User: An isoleucine sits midway along a strand of ribosomal protein eL31 from Nitrososphaerota, at the site addressed by this antibody Fv.

Target: MSEVVLERIYTVPLGDAYEASRKRRAKKAINLLREFAQRHMKAEDVRISEGVNQLIWSRGAEKPPKKITVLMRKDKDGIVRVMLPGEVEREEKER

Starting Fv: VH: QVQLVQSGAEVKKPGASVKVSCKAFGYTFDDGLLHWVRQAPGQGLEWVGWIDPDVGRTNYAQKFQGRVTMTRDTSISTAYMELSRLRSDDTAVYYCARWGWDPDSDELEIYWGQGTMVTVSS VL: DIQMTQSPSSVSASVGDRVTIACRASQRVGLQLNWYQQRPGKAPQLLIYAASNLKSGVPSRFSGSGSGTDFTLTINSLQPEDFATYYCQQSYRLRLTFGGGTKLEIK

The two are predicted to dock like this:
């Protein structure tokens, strides 16, 4: 991972995902999260961590969380990674 | 508008446990992260850990790993920090602090509780 | 964990003076460095976030600079209410660490 140059904690509203058809809500929630990161971290390349994805899908496609607290990290190459709080420390240990 | 109200002062003996509460008013309790920070008399600030009140995930400073437990009850907008096997050097003011970025203002928002004095004496 | 070294531990100054306080991180933290003011008996208050951004309501006589490992808080034209203890704190990791503090006293 390139050096991180910007790091923020956001609570991202995902309730608009429930405007999608029931079977598509979790996917919509992921897209809303990506769009939020693109806008507020000013990045085109946004990568959702496995942990965030698992949390959003944890109750199935029809019941994503209506908000999520995430850590967003932008590196010097302009890539933003959206992660659960604490995932950085866990990933560093597993290396 | 936003207020974190902590439980009252505690006096404990070495070996006991203490549970400090932190109740939120004026904001959505499970937004952001809630940190616990302590300060011994005349000393600096020391991070104890954080909890994500929405999902209950925690992270503790290594010094406190195995002795601290952070929990919350979202139905009453209250977080808890329990510290066990107390010793005299745990005497400190314990603060809760809510952390998060406000996407509208693009500012870091931190709200502190008033602090809870915990005194551990033999 | 990232260790924060703050200097000096105390400084005596007069109203109207310019004061600088240094903070060094044990590893690079980019711009992820906050400054706090703490008055006796009170919780800390955020002054500066992300090295140089003044929090809303903080007087413009406060400024922050630096990146990477070395950071500075500057107070221009000290006022009576500025006599307090100041802490730096890295936010590069959510496992927060603070500098040891700088007590600013009236000369």
């Amino acid at each position: 991972m390139s050096e991180v140059v910007l790091e923020r904690i956001y609570t991202v509203p995902l309730g608009d995902a429930y405007e999608a058809s029931r079977k598509r809500r979790a996917k919509k929630a992921i897209n809303l999260l990506r769009e939020f990161a693109q806008r507020h971290m000013k990045a085109e390349d946004v990568r959702i961590s496995e942990g965030v994805n698992q949390l959003i899908w944890s109750r199935g496609a029809e019941k994503p969380p209506k908000k999520i607290t995430v850590l967003m990290r932008k590196d010097k190459d302009g890539i933003v990674r959206v992660m659960l709080p604490g995932e950085v420390e866990r990933e560093e240990k597993e290396r | 508008q936003v207020q974190l109200v902590q439980s009252g002062a505690e006096v404990k003996k070495p070996g006991a446990s203490v549970k400090v509460s932190c109740k939120a008013f004026g904001y959505t309790f499970d937004d952001g992260l809630l940190h616990w920070v302590r300060q011994a008399p005349g000393q600096g600030l020391e991070w104890v850990g954080w909890i994500d009140p929405d999902v209950g995930r925690t992270n503790y400073a290594q010094k406190f790993q195995g002795r601290v437990t952070m929990t919350r009850d979202t139905s009453i907008s209250t977080a808890y920090m329990e510290l066990s096997r107390l010793r005299s050097d745990d005497t400190a003011v314990y603060y809760c602090a809510r952390w998060g970025w406000d996407p509208d203002s693009d500012e870091l928002e931190i709200y502190w509780g008033q602090g809870t004095m915990v005194t551990v004496s033999s | 964990d990232i260790q924060m070294t703050q200097s000096p531990s105390s400084v005596s100054a007069s109203v109207g003076d310019r004061v600088t306080i240094a903070c060094r991180a044990s590893q690079r933290v980019g711009l992820q460095l906050n400054w706090y003011q703490q008055r006796p008996g009170k919780a800390p208050q955020l002054l500066i976030y992300a090295a140089s951004n003044l929090k809303s309501g903080v007087p413009s006589r406060f400024s922050g600079s630096g990146s990477g490992t070395d950071f500075t808080l500057t107070i221009n034209s000290l006022q009576p209410e500025d006599f307090a203890t100041y802490y730096c704190q890295q936010s590069y990791r959510l496992r927060l660490t603070f500098g040891g503090g700088t007590k600013l006293e009236i000369k």

How do they meet?

Expert: Every structure and binding outcome here comes from prediction, not measurement. H: and L: mark the antibody's heavy and light chains, residues without a prefix are the target's, and numbering is sequential along each chain.

That isoleucine, I9, touches H:L33, H:W101 and L:L94, while H:W50 rests against P85. Around them, H:D30 and H:D31 form salt bridges with K67, H:D106 with R8, and L:R28 with E3.

User: With the starting Fv as the current lead, does L:Q32A compromise binding?

Expert: Yes, predicted binding falls sharply. This CDR-L1 glutamine only grazes V5, L6 and E7, yet the alanine variant has no reliable pose. Such light contacts don't explain so large a loss.

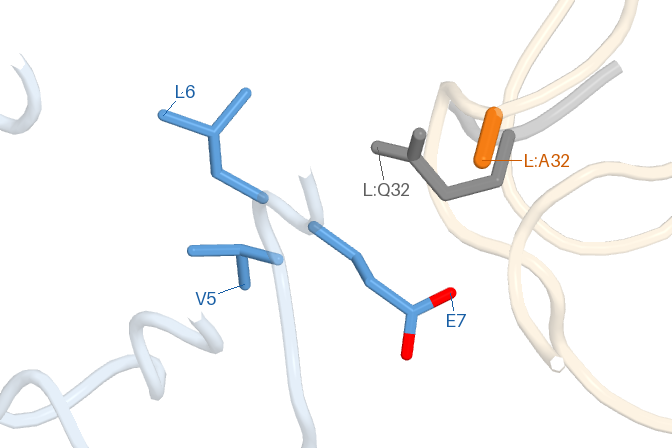
L:Q32A overlaid on the earlier pose near V5, L6 and E7, with the old side chain gray, the new one orange and target residues blue. Throughout, dashed lines are the polar contacts of just the one model drawn; the description keeps to bonds found in a majority of the models.

User: I'm considering ordering H:L33N+H:N59V+H:D106E. Does it bind better or worse?

Expert: Much worse, by prediction, with no dependable pose. In the lead, H:L33 lies against I9, T69 and P85, H:N59 skims G86 and E89, and H:D106 pairs with R8. Polar asparagine may suit the leucine's greasy patch poorly, but this round doesn't separate the mutations.

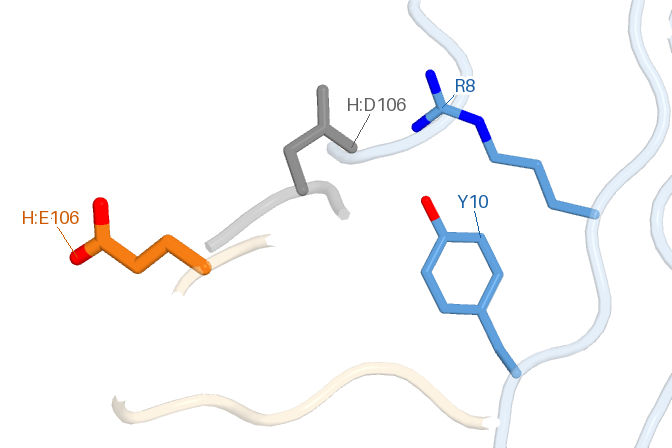
H:D106E overlaid on the earlier pose beside R8 and Y10.

User: How does H:W50Y affect the bound state?

Expert: The modelled complex is greatly destabilised, and no convincing pose emerges. The CDR-H2 tryptophan covers P85 and G86, a surface that tyrosine's smaller ring may cover less well.

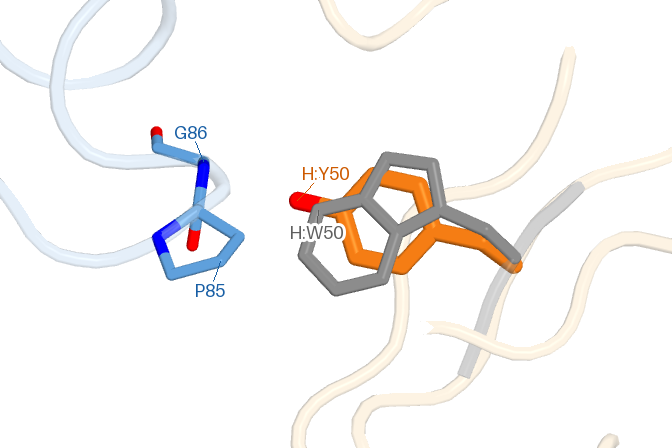
H:W50Y overlaid on the earlier pose beside P85 and G86.

User: Does H:D106I weaken or strengthen the grip?

Expert: It severely weakens the predicted grip, leaving the pose uncertain. Isoleucine cannot replace this CDR-H3 aspartate's salt bridge to R8, which suggests the spot needs a polar partner.

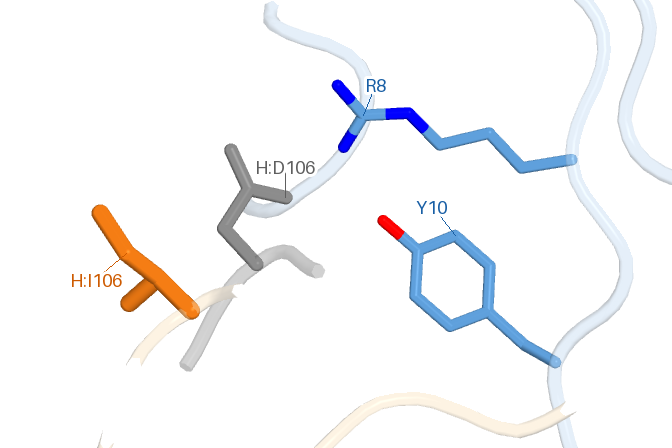
H:D106I overlaid on the earlier pose beside R8 and Y10.

User: Does H:T28D+H:D30T+H:W101T weaken or strengthen binding?

Expert: It greatly strengthens predicted binding and becomes the current lead. In CDR-H1, position 28 goes from brushing K67 to forming a salt bridge with it, while position 30 trades its bridge for a hydrogen bond.

In CDR-H3, H:T101 gives up tryptophan's packing against I9, keeps the backbone pairing and adds a hydrogen bond to I9's backbone. H:D106 gains packing with R8 and hydrogen bonds to Y10 and H40, although H:P103 leaves those two and L:R93 leaves V88. Threonine may fit the strand edge better, but the credit belongs to the set.

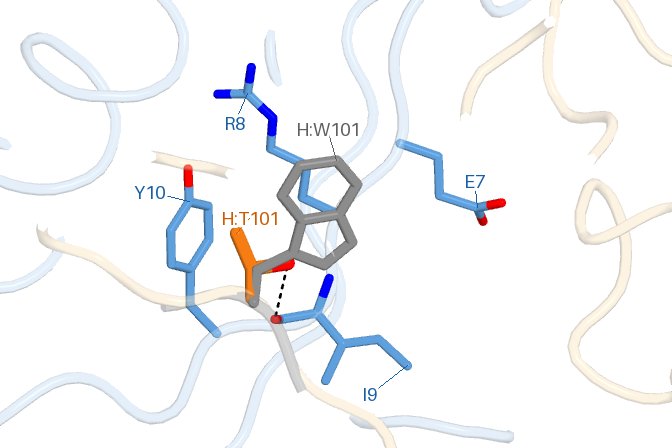
H:W101T beside E7, R8, I9 and Y10.

User: Would H:R57H be preferred over the current lead?

Expert: Yes, it is predicted to bind better and is carried forward. The CDR-H2 arginine barely reaches L84, and histidine barely reaches L55, so the contacts leave the gain unexplained.

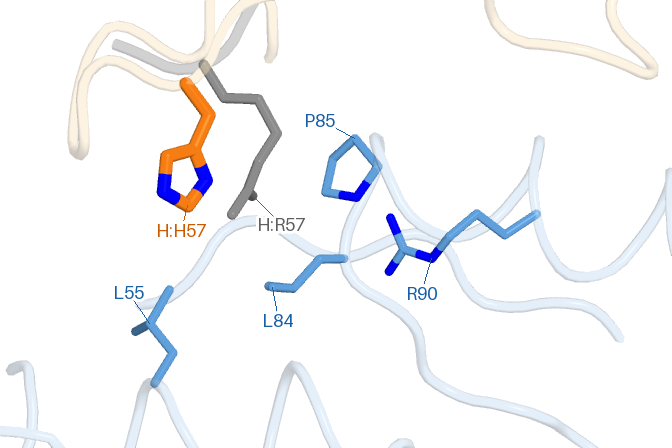
H:R57H with L55, L84, P85 and R90.

User: Does H:G32S+L:Y92E+L:R95H compromise binding?

Expert: Yes, heavily in the prediction, which yields no trustworthy pose. In the lead, H:G32 bonds through its backbone to T11, L:Y92 touches V4 and bonds through its backbone to R73, and L:R95 meets E89. Crowding at the glycine or a charge beside V4 could each contribute.

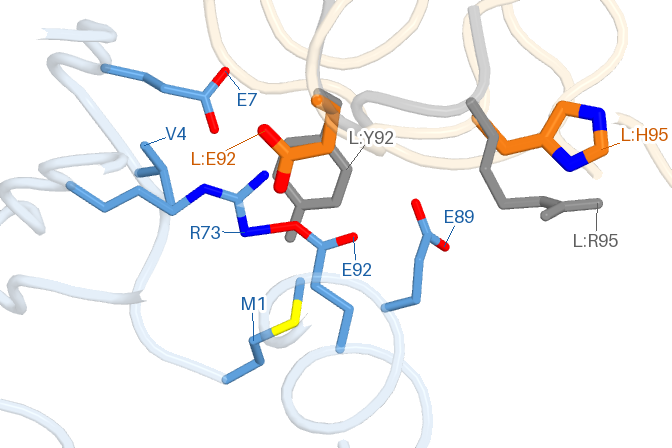
L:Y92E+L:R95H overlaid on the earlier pose near V4, R73, E89 and E92.

User: If I order L:S91D, should I expect better or worse binding?

Expert: Better binding is expected, and this becomes the current lead. Both serine and aspartate only brush E7 from CDR-L3, so the benefit may be indirect. L:L31 gains a backbone pairing with V5, L:R28 settles against E3 and H:D106 against H40. Meanwhile, H:W50 loses its packing with G86, and H:T101 and H:D106 lose theirs with R8.

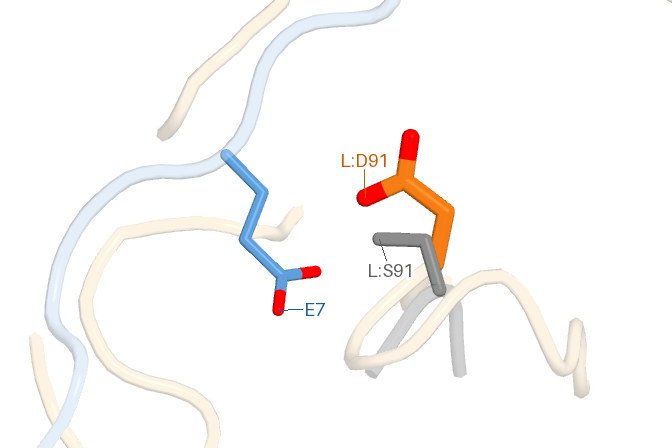
L:S91D beside E7.

User: What is the impact of H:L33W+H:T101M+L:R28K on the bound state?

Expert: The computed complex is strongly destabilised. H:W33 still touches I9 and P85, but H:W50 loses P85. H:M101 packs more widely yet lacks threonine's extra bond to I9, and L:K28 drops the E3 salt bridge. H:D106 gains a bridge to R8, apparently too little to compensate.

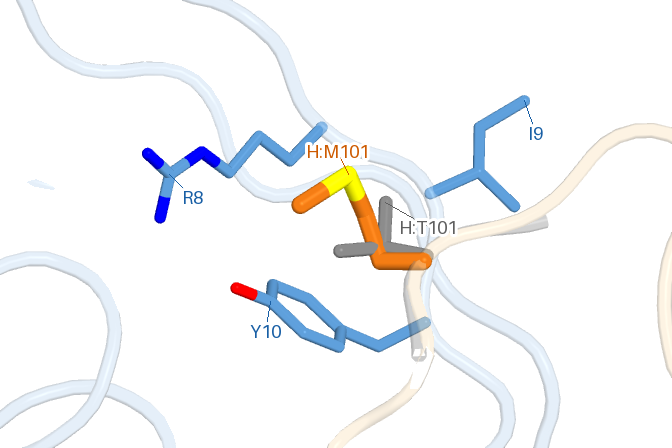
H:T101M beside R8, I9 and Y10.

User: Does L:L31N+L:Q32A+L:R93G loosen or tighten the grip?

Expert: It loosens the modelled grip greatly, and the pose shifts. L:N31 touches L6 instead of pairing with V5. L:A32 meets R8, giving up glutamine's packing with L6 and E7 and its bond to E7's backbone. L:G93 still bonds to E7 but loses V88 and E92. H:D28 also loses its K67 bridge, so these light-chain residues may help position the whole Fv.

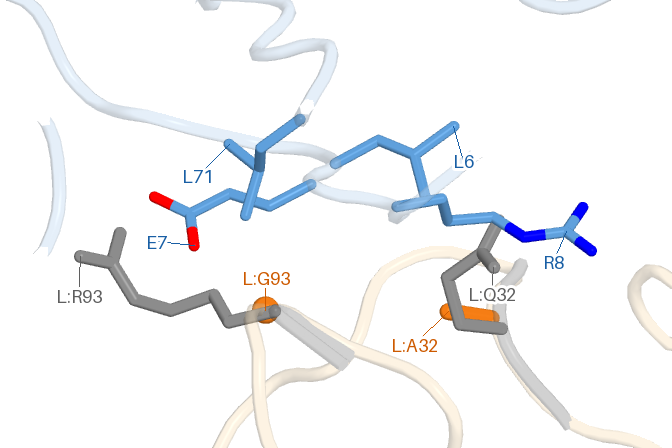
L:R93G+L:Q32A near L6, E7, R8 and L71, with the old binder overlaid on the new pose.

User: Does H:D31L+H:G100L+L:R93N weaken or strengthen binding?

Expert: It weakens predicted binding by a wide margin. H:L31 loses aspartate's contacts with T11 and K67, H:L100 grazes T11 instead of I9, and L:N93 leaves E7, V88 and E92 to skim P85 and G86. Neighbouring CDR-H1 bonds to K67 and T11 vanish too, perhaps because added bulk displaces the loop.

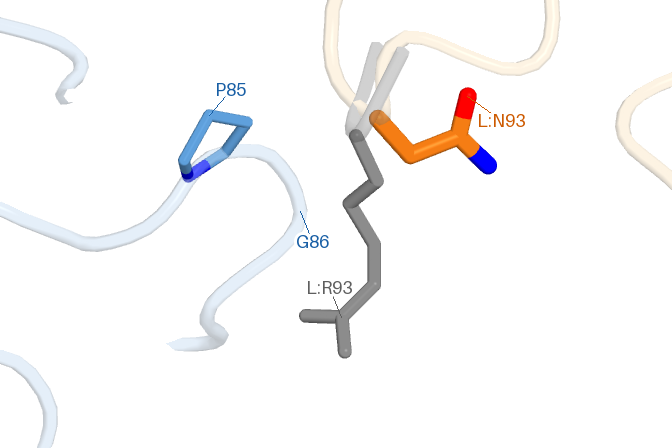
L:R93N near P85 and G86, with the old binder overlaid on the new pose.

User: Would H:D31T be preferred for engaging the target?

Expert: No, predicted binding is about equal, so the lead stays. Threonine touches T11 and K67 without the salt bridge, which may be dispensable because H:D28 and H:T30 already engage that lysine.

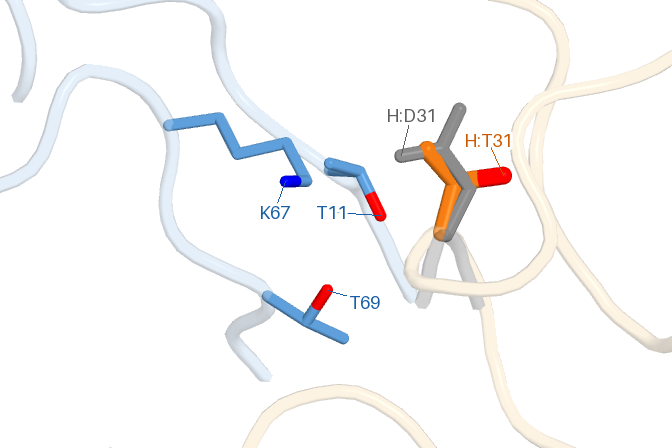
H:D31T beside T11, K67 and T69.

User: Does H:G32D+H:D52F+L:R95D compromise binding?

Expert: Yes, computed binding is far poorer. H:D32 adds hydrogen bonds to T11 and T69, and H:F52 rests against T69, which aspartate only grazes. However, L:D95 loses a faint E92 contact, and the bonds from H:T30 to K67 and L:Y92 to V4 disappear. The new acids may pay for shedding water or approaching target glutamates.

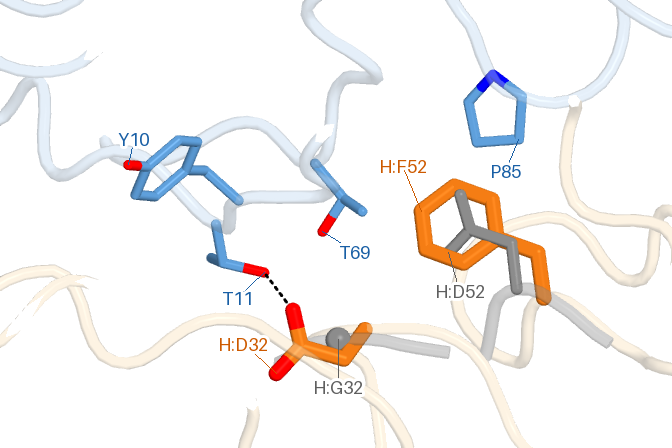
H:G32D+H:D52F with Y10, T11, T69 and P85.

User: As a candidate to order, does H:L33K+H:W99F+L:A50V bind better or worse?

Expert: Far worse, in the model. H:K33 keeps I9 but loses P85, H:F99 loses a slight touch on I9, and L:V50 meets L6 more fully. H:W50 also leaves P85, and H:D31 and H:G32 lose contacts with T11. A charge in the hydrophobic centre is a plausible cause, though not isolated.

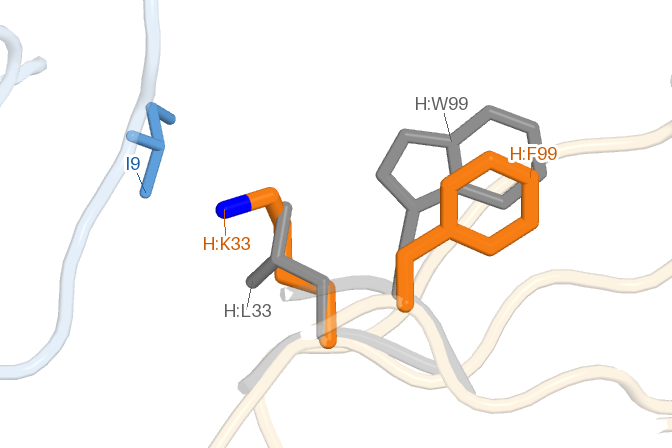
H:L33K+H:W99F near I9, with the old binder overlaid on the new pose.

User: How would you characterise the effect of H:D31A on the bound state?

Expert: Its predicted stability is essentially unaltered, and the lead stands. Alanine keeps the T11 contact without the K67 bridge, again suggesting that this charge is optional.

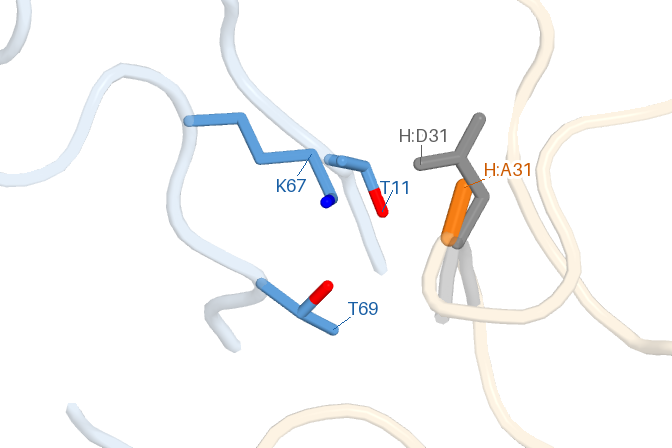
H:D31A beside T11, K67 and T69.

User: Does L:L94G weaken or strengthen the grip?

Expert: Neither, the predicted grip is much the same, so leucine stays. It nestles against I9, L71 and P85, whereas glycine merely brushes E7 and L71. New packing of H:L33 with T69 and H:W50 with G86 may offset the loss.

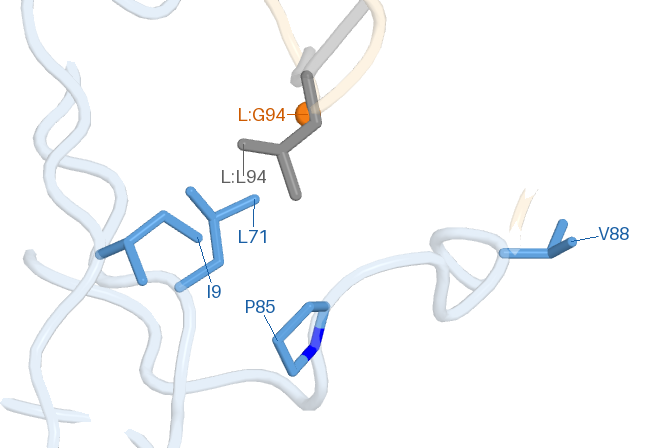
L:L94G with I9, L71, P85 and V88.

User: Does H:D28Y weaken or strengthen binding?

Expert: Neither, computed binding is steady, and the mutation is not kept. Tyrosine replaces the K67 salt bridge with a glancing contact; H:T30 and H:D31 may suffice there.

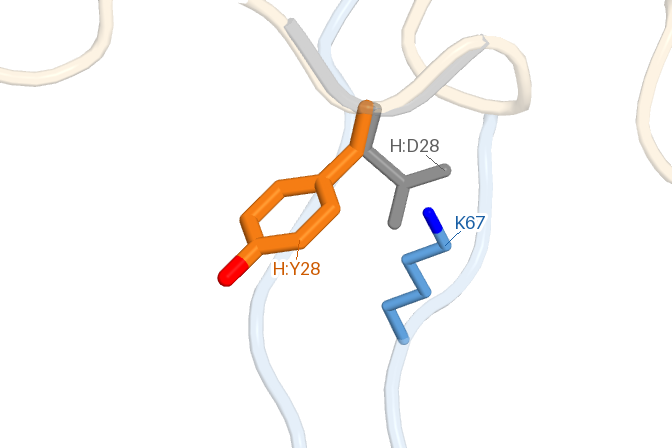
H:D28Y beside K67.

User: Which design comes out best overall?

Expert: The one carrying H:T28D+H:D30T+H:R57H+H:W101T+L:S91D. It is predicted to bind far better than the start, with a confidently modelled interface.

Its sequence: VH: QVQLVQSGAEVKKPGASVKVSCKAFGYDFTDGLLHWVRQAPGQGLEWVGWIDPDVGHTNYAQKFQGRVTMTRDTSISTAYMELSRLRSDDTAVYYCARWGTDPDSDELEIYWGQGTMVTVSS VL: DIQMTQSPSSVSASVGDRVTIACRASQRVGLQLNWYQQRPGKAPQLLIYAASNLKSGVPSRFSGSGSGTDFTLTINSLQPEDFATYYCQQDYRLRLTFGGGTKLEIK

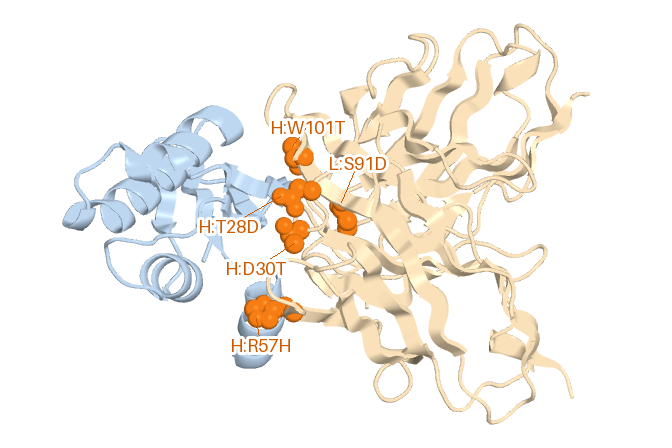
The whole final complex, with the target pale blue, the binder pale orange and side chains that differ from the start as orange spheres.

User: What does this target want from a binder?

Expert: The predictions favor hydrogen bonds along the stretch from V4 to T11: L:Y92 to V4, L:L31 to V5, L:Q32 and L:R93 to E7, H:T101 to I9, and H:G32 to T11. They also favor hydrophobic cover from H:L33 over I9 and P85, a broad aromatic ring at H:W50, and aspartate at H:D106 near Y10 and H40. Single mutations in the starting Fv support L:Q32, H:W50 and H:D106, while the case for the others rests on contacts and combined changes.

Histidine at H:57 and aspartate at L:91 are favored despite little direct contact. K67 appears to suit polar neighbours, but either of its salt bridges can go individually, as can the L:L94 side chain.

The predictions argue against shrinking L:Q32 or H:W50 and against making H:D106 hydrophobic. More tentatively, they discourage polarity or extra bulk at H:L33, larger residues at H:G32 and H:G100, and replacing the arginines at L:R28 and L:R93.